# Minibinder replacements against a DUF3168 domain-containing protein

The target is a DUF3168 domain-containing protein from Methanosarcinaceae.

Target sequence: MTSVHGALRNLLLQDSSVADLISDRIYPLRLPLDCQMPAISIHKISNPIDHVTGFATPRYQFSCWSGTYAQVQQLSDAVIECLNRYKGVADGNPIKQIAYLDSHDAIEDGSGIFHIPIDFKIIHMR

Starting binder: DLSTSDYIREAIRLFPDIVDDLREENPGKSEATIRRWAYRVLRRQLSDGKEYNAEIYKALRALAA

Backbone model:
């Protein structure tokens, strides 16, 4: 079974506004050492499952990273535009909704790398 | 872009789709049961640490009734 994580990754890579910025630089959890910017890291914050219906409503965080504020804002906007209100079958995963929840600006202490974590809720059938 | 009207619009849009899936996968269950389950799924999806919004939950309950 193809994972929702992999399906979300592929939705981003198929979007030209995202792919033009990051190429294929999407990673689980954290960026590799010396990763080129901009890049995205993805992690699942929670995964509530309705055991009667089989629907799951996970919360995912897509962290956008860049060495410039303008570029990290451009990337975060592209990610939101790509994923928010998505409904479809992604890599065989029936997704009823991807809903944008929240984001905020951050800067990593000591490095000067800009970071925008973006949270989404997803409803899909397991 | 998650205003109150956006949340209500999303609940209205999603509810029949979730009901259709649940009906198809659970033949023999009453419509009341199916609607209660759809309400629970949508409530969980739309309720994620945000302050209670009576208009959203009123709309969901009306759809589930």
């Amino acid at each position: 079974m193809t994972s929702v994580h992999g399906a979300l990754r592929n939705l981003l890579l198929q979007d030209s506004s995202v792919a033009d910025l990051i190429s294929d630089r999407i990673y689980p959890l954290r960026l590799p050492l010396d990763c080129q910017m901009p890049a995205i890291s993805i992690h699942k914050i929670s995964n509530p499952i309705d055991h009667v219906t089989g629907f799951a409503t996970p919360r995912y965080q897509f962290s956008c990273w860049s060495g410039t504020y303008a570029q990290v804002q451009q990337l975060s906007d592209a990610v939101i535009e790509c994923l928010n209100r998505y409904k479809g079958v992604a890599d065989g995963n029936p997704i009823k909704q991807i809903a944008y929840l929240d984001s905020h600006d951050a800067i990593e202490d000591g490095s000067g790398i800009f970071h925008i974590p973006i949270d989404f809720k997803i409803i899909h059938m397991r | 872009d998650l205003s109150t009207s956006d949340y209500i619009r999303e609940a209205i849009r999603l509810f029949p789709d979730i009901v259709d899936d649940l009906r198809e996968e659970n033949p023999g269950k009453s419509e009341a049961t199916i609607r209660r389950w759809a309400y629970r799924v949508l409530r969980r999806q739309l309720s994620d640490g945000k302050e209670y919004n009576a208009e959203i939950y009123k709309a969901l309950r009306a759809l589930a009734a």

All structures here are models, so every effect on binding is a prediction, not a measurement.

## Round 1: D6->T, D21->M, K50->Q

Together, D6->T, D21->M and K50->Q rank far lower than the starting binder, which remains the working design. In helix 1, binder D6 and D21 originally form salt bridges with target R85 and K96, while loop residue K50 grazes target L101. The variant cannot be placed reliably. Losing two charge pairs is a plausible cause, but no replacement is isolated.

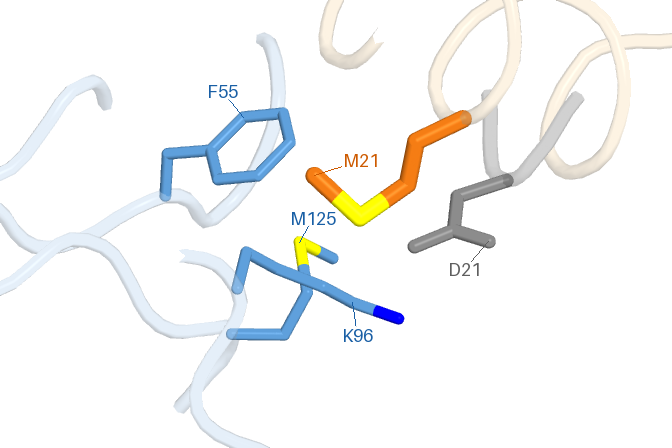
D21->M, with the old side chain in gray, the new one in orange, and target F55, K96 and M125 in blue. Dashes in these pictures mark polar contacts in a single prediction; the text counts only contacts that most of the models share.

## Round 2: N26->F

N26->F leaves the ranking about level and is not kept. The binder's loop asparagine has no consistent partner, whereas phenylalanine rests against target T53. This added contact brings no evident benefit.

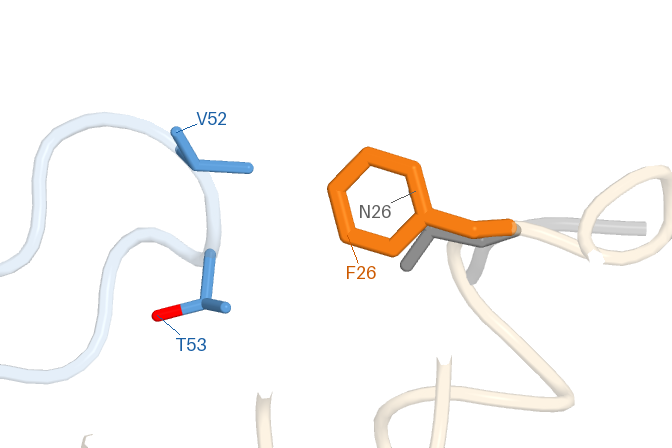
N26->F beside target V52 and T53.

## Round 3: L14->Y

L14->Y is computed to be unfavorable and is dropped. The helix 1 leucine lies against target K96 and Q97, and with tyrosine the model finds no dependable binding arrangement. The larger, more rigid side chain may fit this spot poorly.

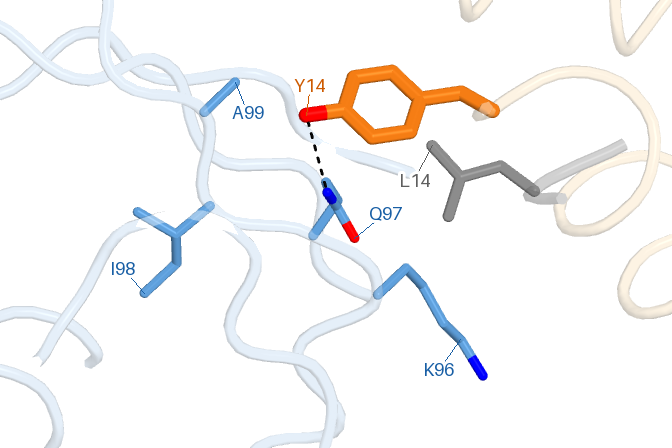
L14->Y with target K96, Q97, I98 and A99.

## Round 4: E10->Q

With E10->Q the design ranks about the same, so E10 stays. The neutral amide gives up a salt bridge from helix 1 to target R85 and only brushes target Q97 and A99. Elsewhere, binder I18 and D21 gain packing against target I123 and F55, while binder D1 approaches the like-charged target D102. The bridge may be dispensable, or these shifts may cancel.

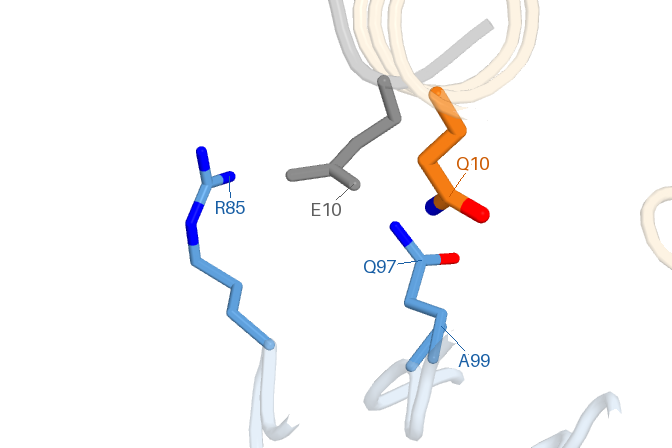
E10->Q near target R85, Q97 and A99.

## Round 5: L2->T, L14->M, R44->T

The combination of L2->T, L14->M and R44->T is computed to be roughly neutral and is set aside. Binder loop position 2 loses contact with target Y100, and M14 keeps target Q97 but not K96. In helix 2, T44 meets target P48, giving up arginine's packing and salt bridge with target D50 and a backbone hydrogen bond to target K121. The contacts do not explain why these losses cost so little.

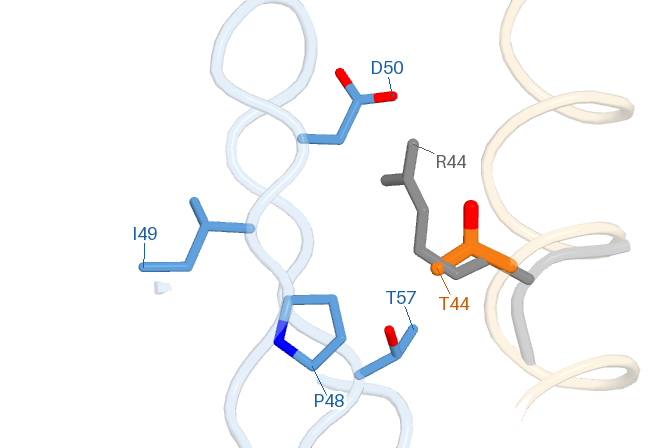
R44->T among target P48, I49, D50 and T57.

## Round 6: L46->K

The L46->K variant is expected to be a weaker binder and is discarded. Binder L46, in helix 2, makes no lasting target contact, yet lysine leaves the binder's placement uncertain. The effect may be indirect, with a charge disturbing the binder's own hydrophobic packing.

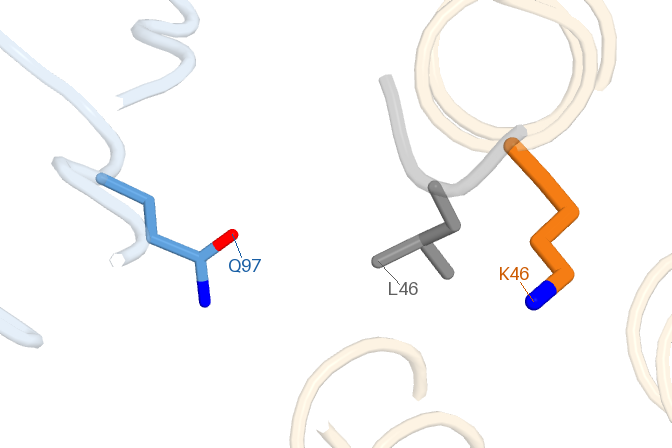
L46->K shown with target Q97.

## Round 7: R13->L, D17->Y, R40->L

R13->L, D17->Y and R40->L jointly rank far lower and are not adopted. In the working design, R13 has no regular partner, D17 in helix 1 pairs with target K87, and R40 in helix 2 pairs with target D50. The variant yields no trustworthy complex. Its uncharged side chains cannot form either salt bridge, which may contribute, though their separate effects are unknown.

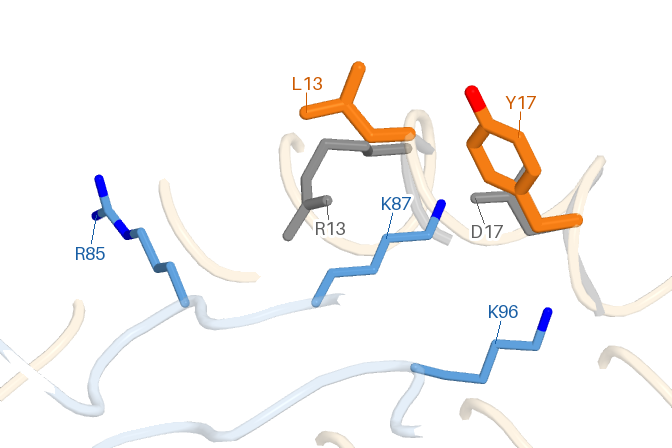
D17->Y and R13->L, overlaid on the earlier design's pose, with target R85, K87 and K96.

## Round 8: Q45->Y

Q45->Y ranks higher and enters the working design. The helix 2 glutamine hydrogen-bonds to target Q97 and the K121 backbone, and lies against target K121 and I123. Tyrosine retains hydrogen bonds to both partners and extends the packing to target T57 and I122. Binder I18 also gains target I123, while binder D48 loses its packing against target K121. The ring probably suits this site because it covers more of the target's strands while still offering a polar group.

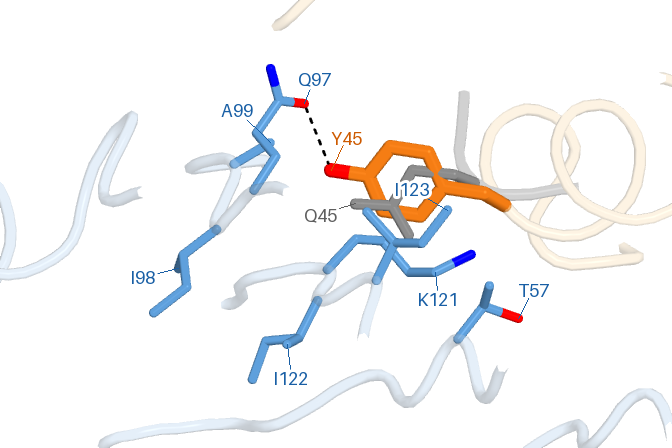
Q45->Y with target T57, Q97, K121, I122 and I123.

## Round 9: V41->I

V41->I makes little difference to the ranking, and valine is retained. From helix 2, valine contacts target D50, T53 and F55. Isoleucine keeps these and reaches target I123, while binder D48 regains packing against target K121. The extra carbon seems to fit without a clear advantage.

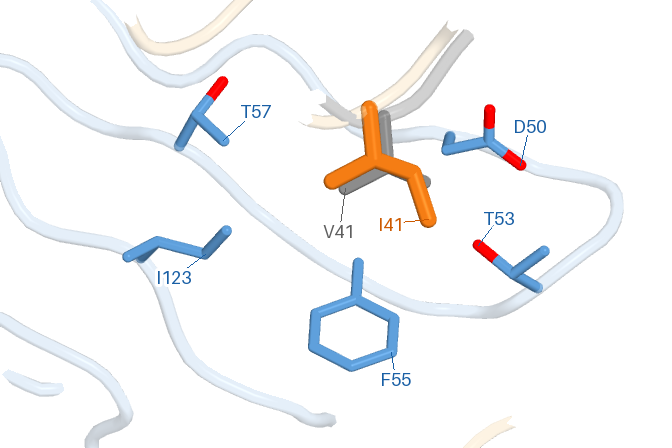
V41->I among target D50, T53, F55, T57 and I123.

## Round 10: E25->R

E25->R is computed to be about neutral, leaving the working design unchanged. The helix 1 glutamate scarcely reaches target M125, whereas the longer arginine settles against it. That contact alone appears to be worth little.

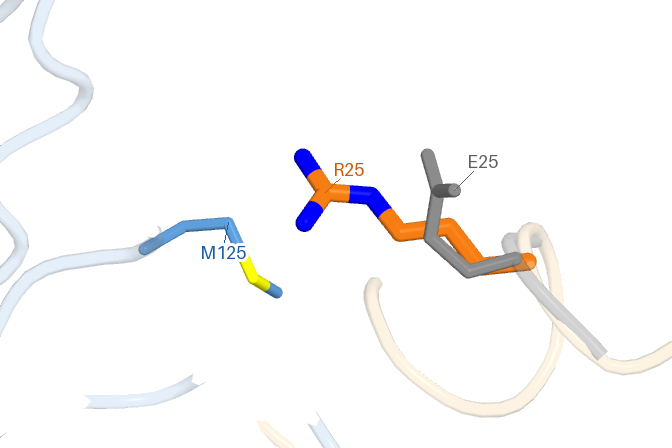
E25->R beside target M125.

## Round 11: D17->F, E25->D, V41->F

A design carrying D17->F, E25->D and V41->F is expected to be a much weaker binder and is dropped. Its position on the target is unresolved. Binder F17 cannot form the salt bridge to target K87, and F41 may be too bulky for valine's place against target D50, T53 and F55. Binder E25 has only a marginal contact with target M125 to lose, but the round does not separate the three effects.

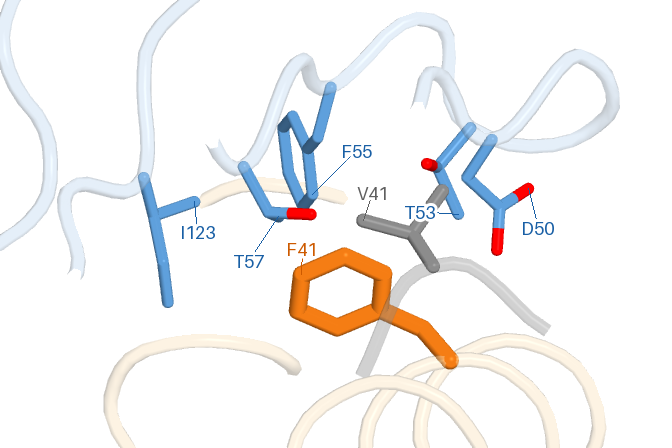
V41->F with target D50, T53, F55, T57 and I123.

## Round 12: D1->P

D1->P ranks about level with the working design and is not carried forward. The binder's N-terminal aspartate skims target Y100 and L101, and proline skims only L101, consistent with a peripheral position.

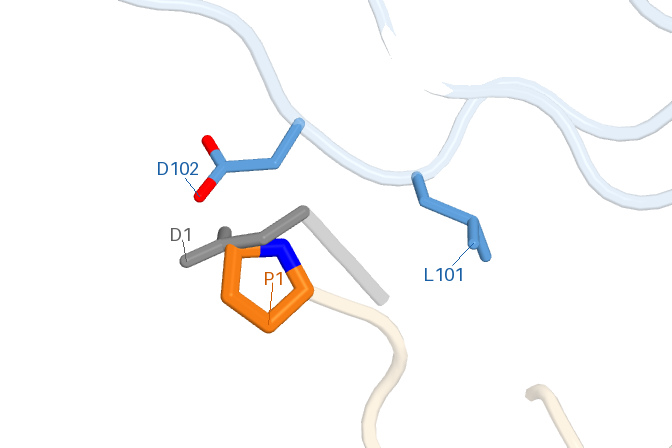
D1->P near target L101 and D102.

## Round 13: G49->R

G49->R is computed to be favorable and joins Y45 in the working design. The binder's loop glycine has no stable contact, while arginine lies against target L101. Its long aliphatic stem can cover a nonpolar side chain, which may outweigh the loss of binder R44's hydrogen bond to the target I49 backbone. Replacing glycine could also stiffen the loop.

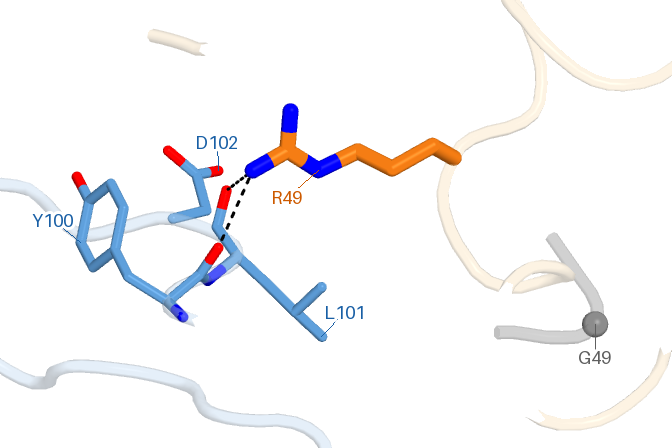
G49->R, with the earlier binder overlaid on the variant's pose, near target Y100, L101 and D102.

## Round 14: V41->A

V41->A ranks far lower, so valine stays. Alanine still touches target T53 and F55 but loses D50, and binder I18 loses target I123. New contacts from binder Y7 to target A99 and from binder R40 to target V52 and T53 do not compensate. Since isoleucine is tolerated, alanine probably leaves this site underfilled.

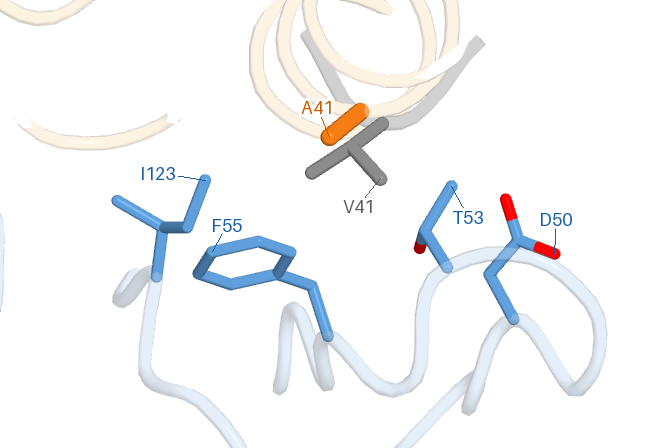
V41->A with target D50, T53, F55 and I123.

## Round 15: L2->M

Predicted binding is essentially unchanged by L2->M, which is not kept. Both leucine and methionine make only glancing contact with target R85, so this binder loop position seems to contribute little.

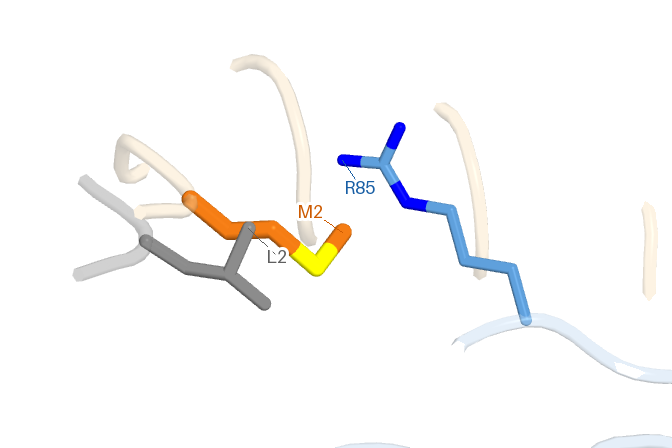
L2->M near target R85.

## Round 16: E24->A, E25->R, L46->Y

With E24->A, E25->R and L46->Y, the variant is expected to be a stronger binder and becomes the working design. Binder R25 turns a faint contact with target M125 into packing. Positions 24 in helix 1 and 46 in helix 2 have no persistent target contact before or after. Binder D17 gains packing and a salt bridge with target K96, while binder Y45 loses packing against target Q97.

E25->R alone is neutral on the earlier background of round 10, so the gain may involve the other replacements or the combination. Alanine favors helices, and tyrosine may preserve internal packing better than lysine at position 46, but neither is tested alone.

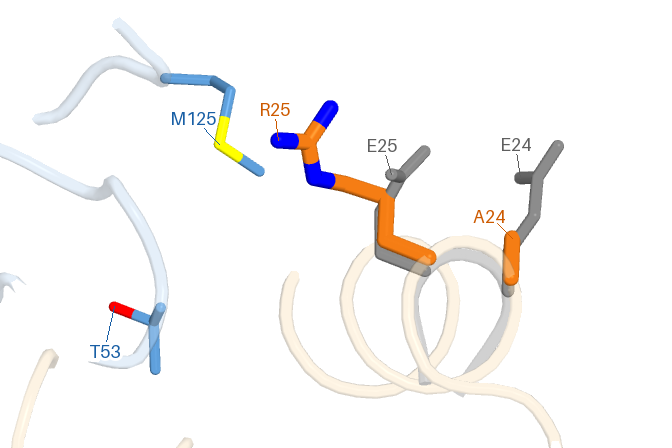
E25->R and E24->A with target T53 and M125.

## Round 17: W37->F

W37->F is computed to be unfavorable, and tryptophan remains. Either ring in helix 2 rests on target V52 and T53. With phenylalanine, binder L14 loses target K96 and binder V41 loses target D50, although binder D21 gains target F55. The larger indole may seat the helices better.

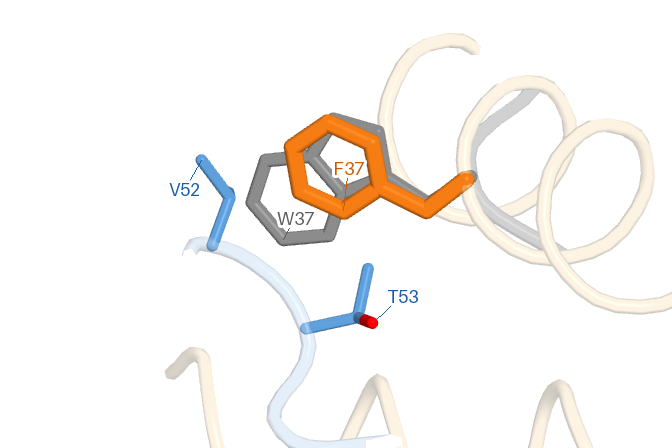
W37->F beside target V52 and T53.

## The resulting design

The best design comes from round 16 and carries E24->A, E25->R, Q45->Y, L46->Y and G49->R. It ranks far higher than the start, and its interface is modeled with confidence.

Final binder: DLSTSDYIREAIRLFPDIVDDLRARNPGKSEATIRRWAYRVLRRYYSDRKEYNAEIYKALRALAA

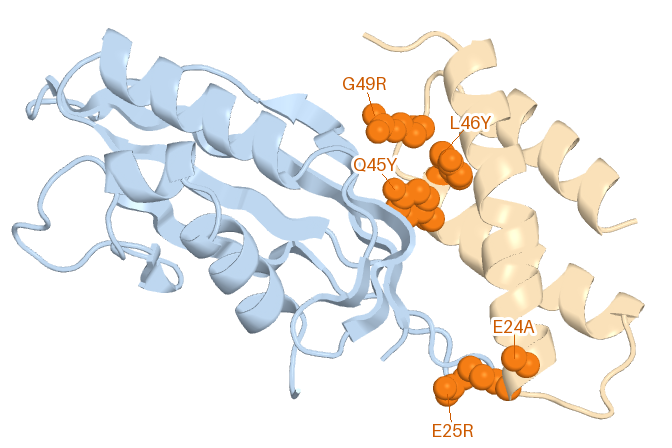
The final complex, with the target in pale blue, the binder in pale orange, and side chains that differ from the start as orange spheres.

## What this target wants from a binder

The predictions favor well-fitted hydrophobic packing over target V52, T53, F55 and I123, supplied by binder I18, L22, W37 and V41. Position 41 does best with valine or isoleucine, and position 37 with tryptophan over phenylalanine. At binder position 45, tyrosine combines broad packing on target T57, K121, I122 and I123 with a hydrogen bond to target Q97. Arginine at binder position 49 extends the interface to target L101 and, in the final model, the Y100 backbone.

Around this center, the models favor complementary charges: binder D17 and D21 facing target K87 and K96, binder R40 facing target D50, and binder D48 facing target R59 and K121. Support for these comes from contacts and combined replacements, and not every bridge is essential, as E10->Q shows. Binder position 14 suits leucine and appears to tolerate methionine.

The predictions argue against alanine at binder position 41, tyrosine at 14, lysine at 46, and combinations that strip salt bridges from D17, D21 or R40. Phenylalanine at 41 is also suspect, though never tested alone. Replacements at the binder's N-terminus and an added ring at position 26 offer no clear computed gain.